# Nanobody mutations against a Burkholderiales transcriptional regulator

Target, a transcriptional regulator from Burkholderiales (possibly a single domain): MKVGIATVEKYKARTMAIARGEYVPSADEPKAWFRSLETLAQVLSAKNRALLALIAETNPASLNELVEKAGRAKSNLSRTLRTMESYGLVHFEEGHRREIAPRVTYSGVELEMTFQ

Starting nanobody, numbered sequentially along the chain: QVQLVESGGGLVQAGGSLRLSCAASGFTVSDNNMWWYRQAPGKEREWVAAIIAAFGSTWYADSVKGRFTISRDNAKNTVYLQMNSLKPEDTAVYYCNVKIYYDDGDIESYWGQGTQVTVSA

Folding the sequences together gives this model.
Amino acid sequence: MKVGIATVEKYKARTMAIARGEYVPSADEPKAWFRSLETLAQVLSAKNRALLALIAETNPASLNELVEKAGRAKSNLSRTLRTMESYGLVHFEEGHRREIAPRVTYSGVELEMTFQ
Amino acid sequence: QVQLVESGGGLVQAGGSLRLSCAASGFTVSDNNMWWYRQAPGKEREWVAAIIAAFGSTWYADSVKGRFTISRDNAKNTVYLQMNSLKPEDTAVYYCNVKIYYDDGDIESYWGQGTQVTVSA
Repeated sequence: MKVGIATVEKYKARTMAIARGEYVPSADEPKAWFRSLETLAQVLSAKNRALLALIAETNPASLNELVEKAGRAKSNLSRTLRTMESYGLVHFEEGHRREIAPRVTYSGVELEMTFQ
Repeated sequence: QVQLVESGGGLVQAGGSLRLSCAASGFTVSDNNMWWYRQAPGKEREWVAAIIAAFGSTWYADSVKGRFTISRDNAKNTVYLQMNSLKPEDTAVYYCNVKIYYDDGDIESYWGQGTQVTVSA
């Protein structure tokens, strides 16, 4: 997944320009945008990358199965999953009786940044 | 009580346009990520588009990118899917979805009843 850095104001301006037909984004543009490198580092911390790897390796059948495998409090894990979903790192598949199973959407993350 | 009601589906010729609506109640659209999915006969449900609460970011499946636009109207608590340049492959029941994250850590997925979109050749 390609990611980028932009302020909220610049991202909103870009989104408005796209909606008005004033700007056409290329196919190579980032899929997710972070406010800063510091935010990117927080979302993709070593702990969070270990969680993503655990999800990718085990394909848990439910949230509760992931809670058991991760050995973390359910509320803390759920909060992390919400953040990951908001950045497109995690999605959910549904099974019987509305059970949801977390899945890793991408095998990795690519940051393209220029100094120009 | 969380409810999602889709509308705006119908029959349209290839190359045509439709706008789907998802009226939400029991939660605030702007506080939650909102999703469109579709399911064609005999196929698994597939993700189509998303609008993210925190940043208003929009995401699209590759098959619809450049043709579909997701948006929201917070005053009406409603999410839209504008579908342009429709193809027969877009024929499906379209569903609006929200995932509600509860304080105890439970995550519940809610779906509307769906709205049928049929694109004739």

All structures and binding effects here come from computation rather than measurement.

## Mutant 1

Problem: With the starting nanobody as the baseline, what follows from changing threonine 58 to serine in CDR2, plus lysine 99 to threonine and isoleucine 107 to threonine in CDR3?

Solution: Predicted affinity decreases sharply, and no reliable pose emerges. In the baseline, Thr58 only grazes target Tyr11, but Lys99 forms a salt bridge with target Glu85, and Ile107 rests against target Leu63, Phe92 and Ile100. A small polar threonine probably suits that hydrophobic patch poorly, although the three effects cannot be separated. The baseline stays.

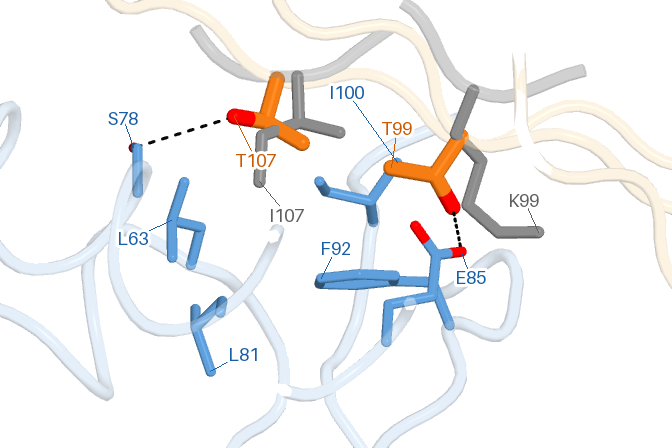
Isoleucine 107 to threonine and lysine 99 to threonine, with old side chains gray, new ones orange, and target residues including Leu63, Glu85 and Phe92 blue. In every panel, a dashed line is a polar contact in that particular model; the text counts only contacts that most of the models share.

## Mutant 2

Problem: How does the nanobody respond to tyrosine 101 to lysine, aspartate 103 to glycine and glycine 105 to phenylalanine, all in CDR3?

Solution: There is a large decrease in predicted affinity, with no trustworthy pose, so the mutations are dropped. Tyr101 had packed against target Arg82 and Phe92, Gly105 had hydrogen-bonded through its backbone to target Ser78, and Asp103 had hardly any contact. Lysine may be repelled by the arginine, and phenylalanine may crowd the helix carrying Ser78.

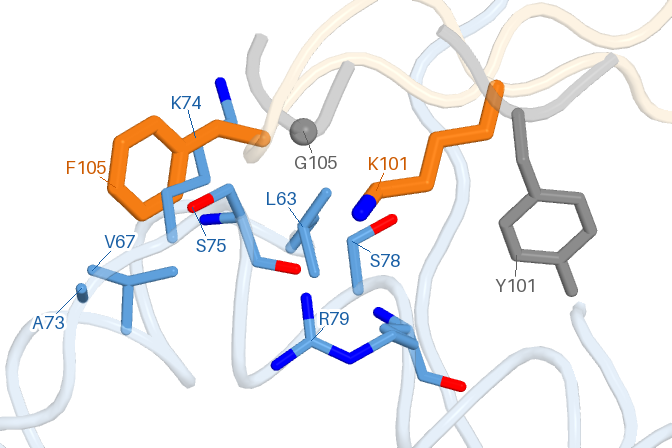
Tyrosine 101 to lysine and glycine 105 to phenylalanine, overlaid on the baseline pose near target Lys74, Ser75 and Ser78.

## Mutant 3

Problem: What does tyrosine 101 to phenylalanine do on its own?

Solution: Predicted affinity increases. The ring still lies against target Arg82 and Phe92, while the hydrogen bond to target Glu85 goes with the hydroxyl. A partly buried hydroxyl must give up its water, and this bond may not have repaid that cost. Phe101 enters the baseline.

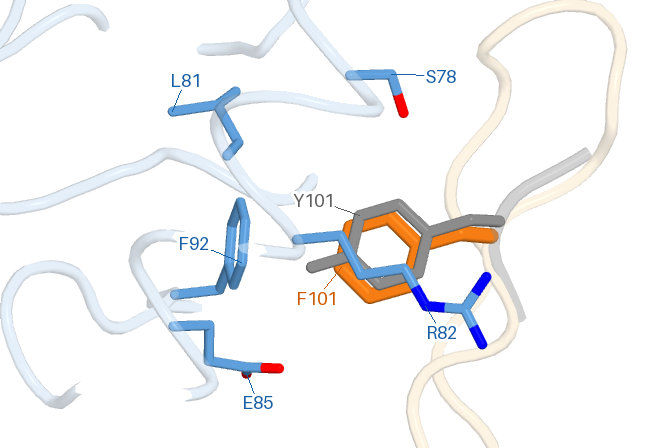
Tyrosine 101 to phenylalanine beside target Arg82, Glu85 and Phe92.

## Mutant 4

Problem: What is the effect of lysine 99 to isoleucine in CDR3?

Solution: The mutation increases predicted affinity and is kept. Ile99 preserves the packing against target Phe92 but gives up the salt bridge to target Glu85. Nanobody Asn33 gains contacts with that glutamate while losing its bond to target Ser86. A hydrophobic side chain seems to be worth more beside Phe92 than the charge pair was.

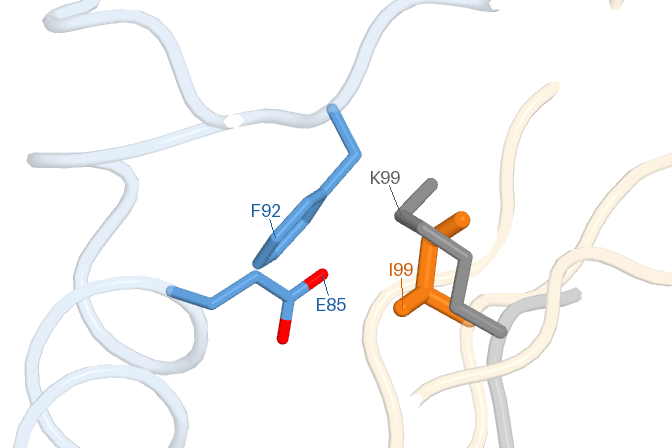
Lysine 99 to isoleucine next to target Glu85 and Phe92.

## Mutant 5

Problem: How does glycine 105 to aspartate, in CDR3, compare with the baseline?

Solution: Predicted affinity decreases. Asp105 leans against target Ser75 and Ser78, and the backbone hydrogen bond that glycine made to Ser78 disappears. Having no side chain probably lets the loop approach this helix closely, and Gly105 remains.

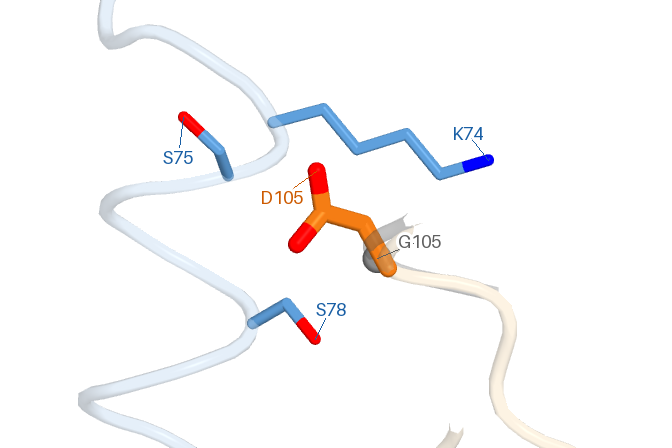
Glycine 105 to aspartate near target Lys74, Ser75 and Ser78.

## Mutant 6

Problem: What happens when serine 57 to proline in CDR2 accompanies glycine 105 to phenylalanine and isoleucine 107 to glycine?

Solution: A steep decrease in predicted affinity leaves the pose uncertain and the baseline unchanged. Proline lacks the hydroxyl with which Ser57 bonded to target Tyr11, phenylalanine adds bulk by target Ser78, and glycine cannot cover target Leu63, Phe92 and Ile100. Any of these could contribute.

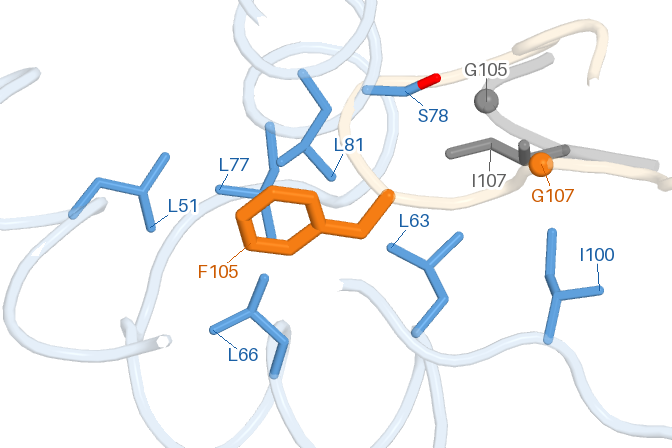
Glycine 105 to phenylalanine and isoleucine 107 to glycine, superimposed on the baseline pose near target Leu63, Ser78 and Ile100.

## Mutant 7

Problem: What comes of pairing alanine 54 to histidine with serine 57 to threonine in CDR2?

Solution: Together they increase predicted affinity, and both are carried forward. Ala54 had a backbone hydrogen bond with target Ser86 and touched target Tyr87. His54 also bonds to Ser86 and packs against both residues. Thr57 only brushes target Tyr11, losing the serine's hydrogen bond in this model. The histidine ring may supply useful surface, but neither mutation is tested alone.

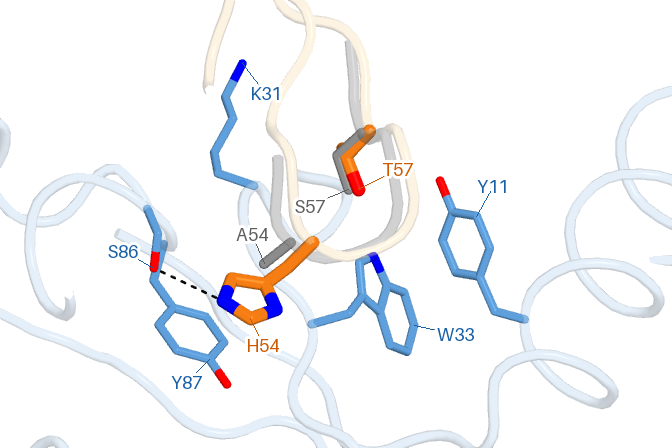
Alanine 54 to histidine and serine 57 to threonine among target Tyr11, Trp33, Ser86 and Tyr87.

## Mutant 8

Problem: What does phenylalanine 101 to arginine do at the CDR3 interface?

Solution: Predicted affinity decreases greatly, and no dependable pose is found. Phe101 sits against target Leu81, Arg82, Glu85 and Phe92. Arginine could in principle pair with the glutamate, but it would put a positive charge beside Arg82 and two hydrophobic side chains, which is probably costly. Phe101 stays.

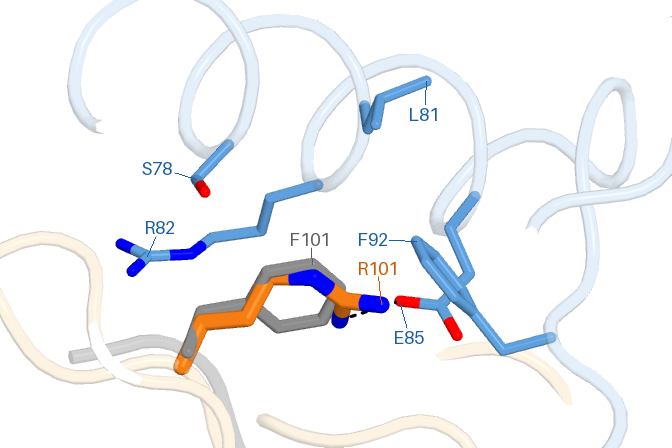
Phenylalanine 101 to arginine amid target Leu81, Arg82, Glu85 and Phe92.

## Mutant 9

Problem: How does CDR2 fare with alanine 53 to valine, histidine 54 to alanine and threonine 57 to serine?

Solution: Predicted affinity is about the same, so the baseline holds. Val53 packs against target Ser86, which Ala53 scarcely reached. Ala54 and Ser57 recover their earlier hydrogen bonds to target Ser86 and Tyr11. Since those two mutations undo the gain of mutant 7, valine may be compensating, perhaps by covering Ser86 in the histidine's place.

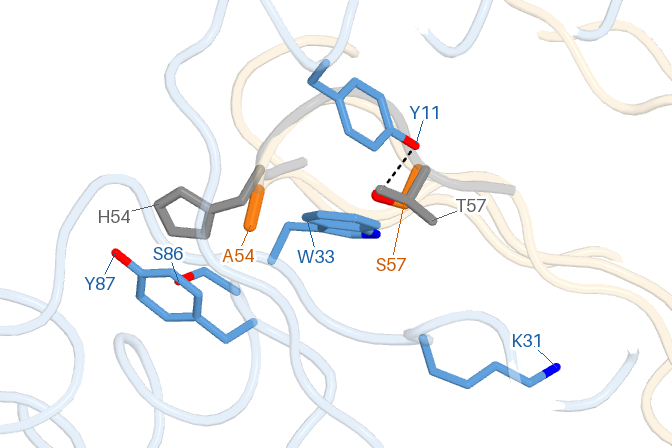
Histidine 54 to alanine and threonine 57 to serine near target Tyr11, Ser86 and Tyr87.

## Mutant 10

Problem: What results from asparagine 33 to serine in CDR1, with isoleucine 52 to methionine and phenylalanine 55 to tyrosine in CDR2?

Solution: Predicted affinity increases, making this mutant the baseline. Like Phe55, Tyr55 packs against target Val8, Tyr11 and Trp33. It touches fewer neighbors but adds hydrogen bonds to the backbone of target Ala6 and Val8. Ser33 retains a bond to target Glu85, and nanobody Trp35 gains one. Met52 makes only light contact where Ile52 rested on target Tyr87. The new hydrogen bonds plausibly help, but the credit belongs to the set.

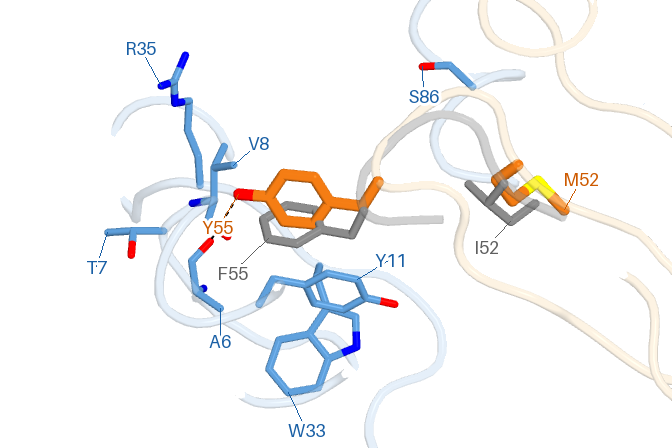
Phenylalanine 55 to tyrosine and isoleucine 52 to methionine, with target Ala6, Val8, Tyr11, Trp33 and Ser86.

## Mutant 11

Problem: What is the effect of serine 109 to lysine, late in CDR3?

Solution: The mutation leaves predicted affinity essentially unchanged and is not kept. Ser109 only skims target Ile100, whereas Lys109 hydrogen-bonds to the backbone of target Phe92. Meanwhile, nanobody Trp35 loses its contacts with target Glu85 and His91, so gains and losses may cancel.

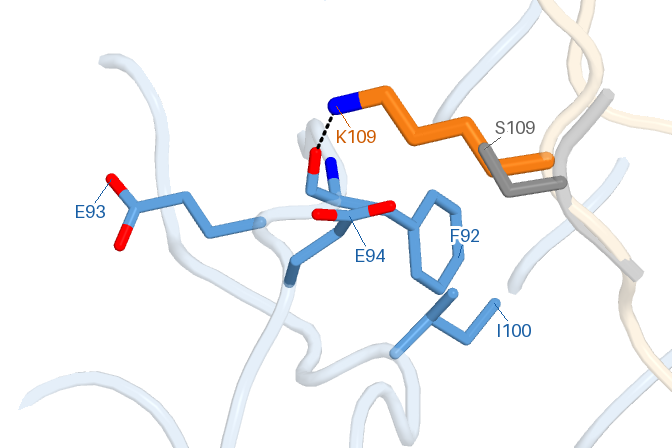
Serine 109 to lysine near target Phe92, Glu94 and Ile100.

## Mutant 12

Problem: How does CDR3 respond to phenylalanine 101 to leucine, aspartate 106 to proline and serine 109 to glutamine?

Solution: Predicted affinity decreases substantially, with no convincing pose, and the baseline stands. Leucine lacks the flat ring that lay against target Arg82 and Phe92. Proline cannot form Asp106's salt bridge to target Lys74 and may distort the loop. These two are likelier causes than the change at lightly engaged Ser109, though none is isolated.

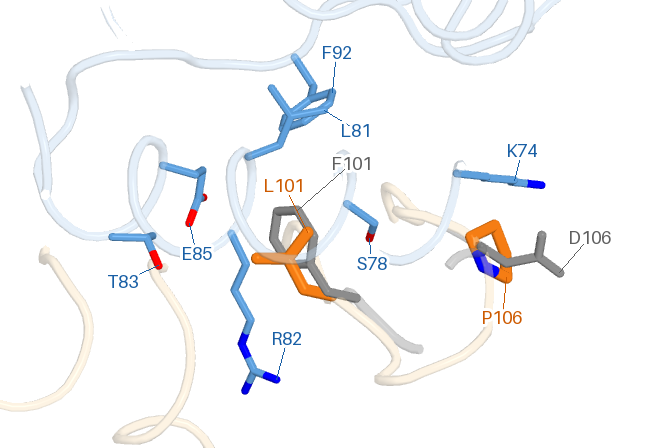
Phenylalanine 101 to leucine and aspartate 106 to proline, placed on the baseline pose near target Lys74, Arg82 and Phe92.

## Mutant 13

Problem: What happens with threonine 57 to tryptophan in CDR2?

Solution: The result is a large decrease in predicted affinity. Thr57, which hydrogen-bonds to target Tyr11 in the current baseline, gives way to a ring that packs against target Tyr11 and Trp33 and bonds to the latter's backbone. However, nanobody His54 loses its bonds to target Trp33 and Ser86. The bulky ring appears to displace its neighbors, and Thr57 is retained.

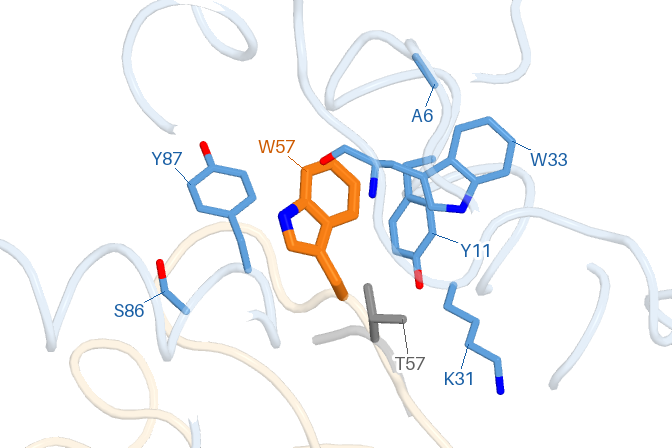
Threonine 57 to tryptophan beside target Tyr11, Trp33 and Ser86.

## Mutant 14

Problem: How does phenylalanine 101 to histidine compare with the baseline?

Solution: Predicted affinity decreases markedly, so the baseline is unchanged. His101 still packs against target Arg82 and Phe92 and adds hydrogen bonds to target Ser78 and Glu85. Yet it no longer packs on target Leu81, and nanobody Ser33 and Trp35 lose their bonds to Glu85. As the tyrosine and arginine results suggest, this site seems to prefer a nonpolar ring.

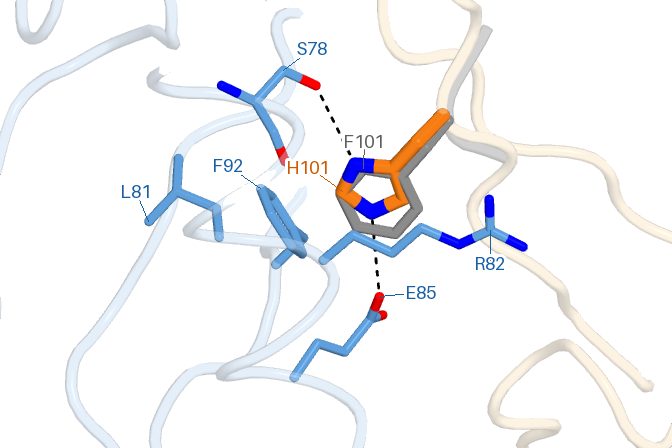
Phenylalanine 101 to histidine with target Ser78, Leu81, Arg82, Glu85 and Phe92.

## Mutant 15

Problem: What follows from tyrosine 55 to threonine in CDR2?

Solution: This mutation greatly decreases predicted affinity and is discarded. Thr55 makes no lasting contact, forfeiting the tyrosine's packing against target Val8, Tyr11 and Trp33 and its bonds to the target backbone. Nanobody His54 also loses hydrogen bonds. Threonine keeps a hydroxyl but is probably too short to reach the site.

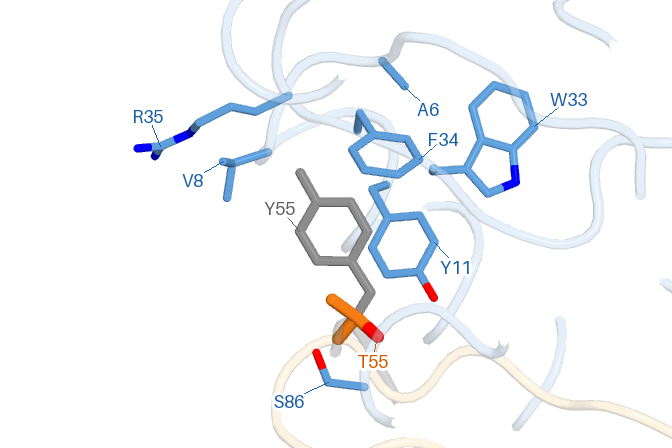
Tyrosine 55 to threonine near target Ala6, Val8, Tyr11 and Trp33.

## Mutant 16

Problem: What does isoleucine 107 to proline do in CDR3?

Solution: Predicted affinity decreases steeply. Pro107 still touches target Leu63 and Ile100 but misses target Ser78 and Phe92, which isoleucine also reaches. The compact ring likely fills the patch incompletely and may constrain the loop. Ile107 stays.

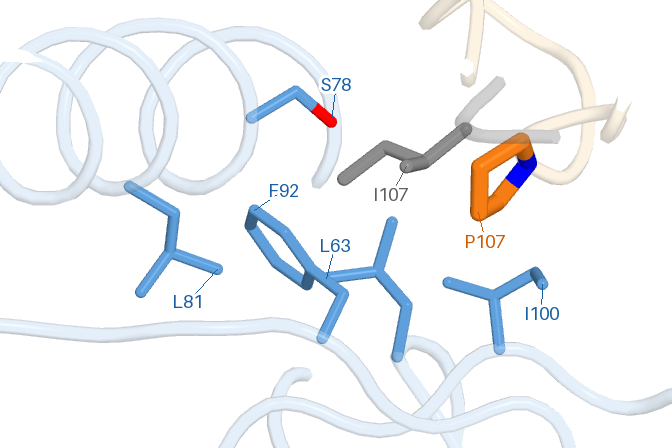
Isoleucine 107 to proline among target Leu63, Ser78, Phe92 and Ile100.

## Mutant 17

Problem: What comes of combining alanine 53 to tryptophan and tyrosine 55 to phenylalanine in CDR2 with isoleucine 107 to phenylalanine in CDR3?

Solution: A large decrease in predicted affinity, without a credible pose, leaves the baseline in place. Phe55 lacks the hydroxyl that bonded to the target backbone, but earlier baselines tolerated it. Crowding is a likelier cause, either from Trp53 where alanine touches target Ser86 or from Phe107 in the hydrophobic patch.

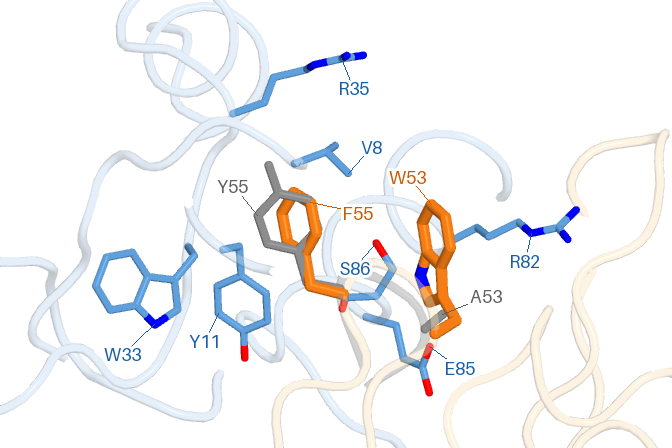
Tyrosine 55 to phenylalanine and alanine 53 to tryptophan, overlaid on the baseline pose near target Val8, Tyr11, Trp33 and Ser86.

## The final design and what the target wants

Mutant 10 is the best overall, with a confidently modelled interface and a large increase in predicted affinity over the start. It carries Ser33, Met52, His54, Tyr55, Thr57, Ile99 and Phe101.

Final nanobody: QVQLVESGGGLVQAGGSLRLSCAASGFTVSDNSMWWYRQAPGKEREWVAAIMAHYGTTWYADSVKGRFTISRDNAKNTVYLQMNSLKPEDTAVYYCNVIIFYDDGDIESYWGQGTQVTVSA

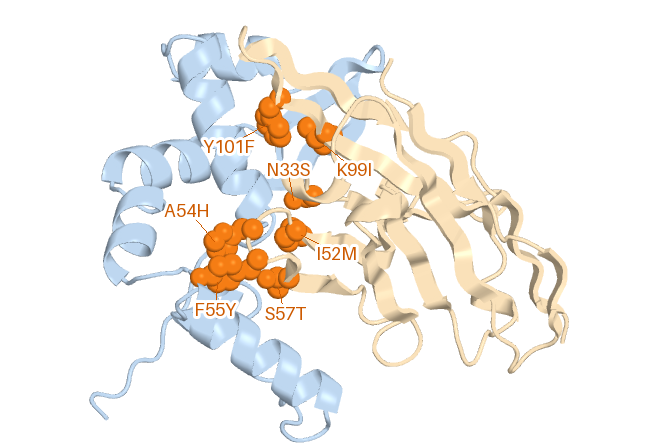
The final complex, with the target pale blue, the nanobody pale orange and side chains that differ from the start as orange spheres.

In CDR3, the predictions favor hydrophobic side chains around target Phe92: isoleucine at 99, phenylalanine at 101 and isoleucine at 107, the last also covering target Leu63 and Ile100. Glycine suits position 105 beside target Ser78, and Asp106 pairs with target Lys74.

In CDR2, they favor an aromatic ring at 55 against target Val8, Tyr11 and Trp33, with tyrosine able to bond to the backbone. Small residues at 53 and 57 flank His54, which meets target Ser86 and Tyr87. Nanobody Ser33 and Trp35 supply neutral hydrogen-bond partners for target Glu85.

The predictions argue against polar or charged groups at 101, aspartate at 105, proline at 107, a short side chain at 55 and a bulky one at 57. On this target, they generally favor well-fitted packing over an extra hydrogen bond or salt bridge, especially when the new contact disturbs its neighbors.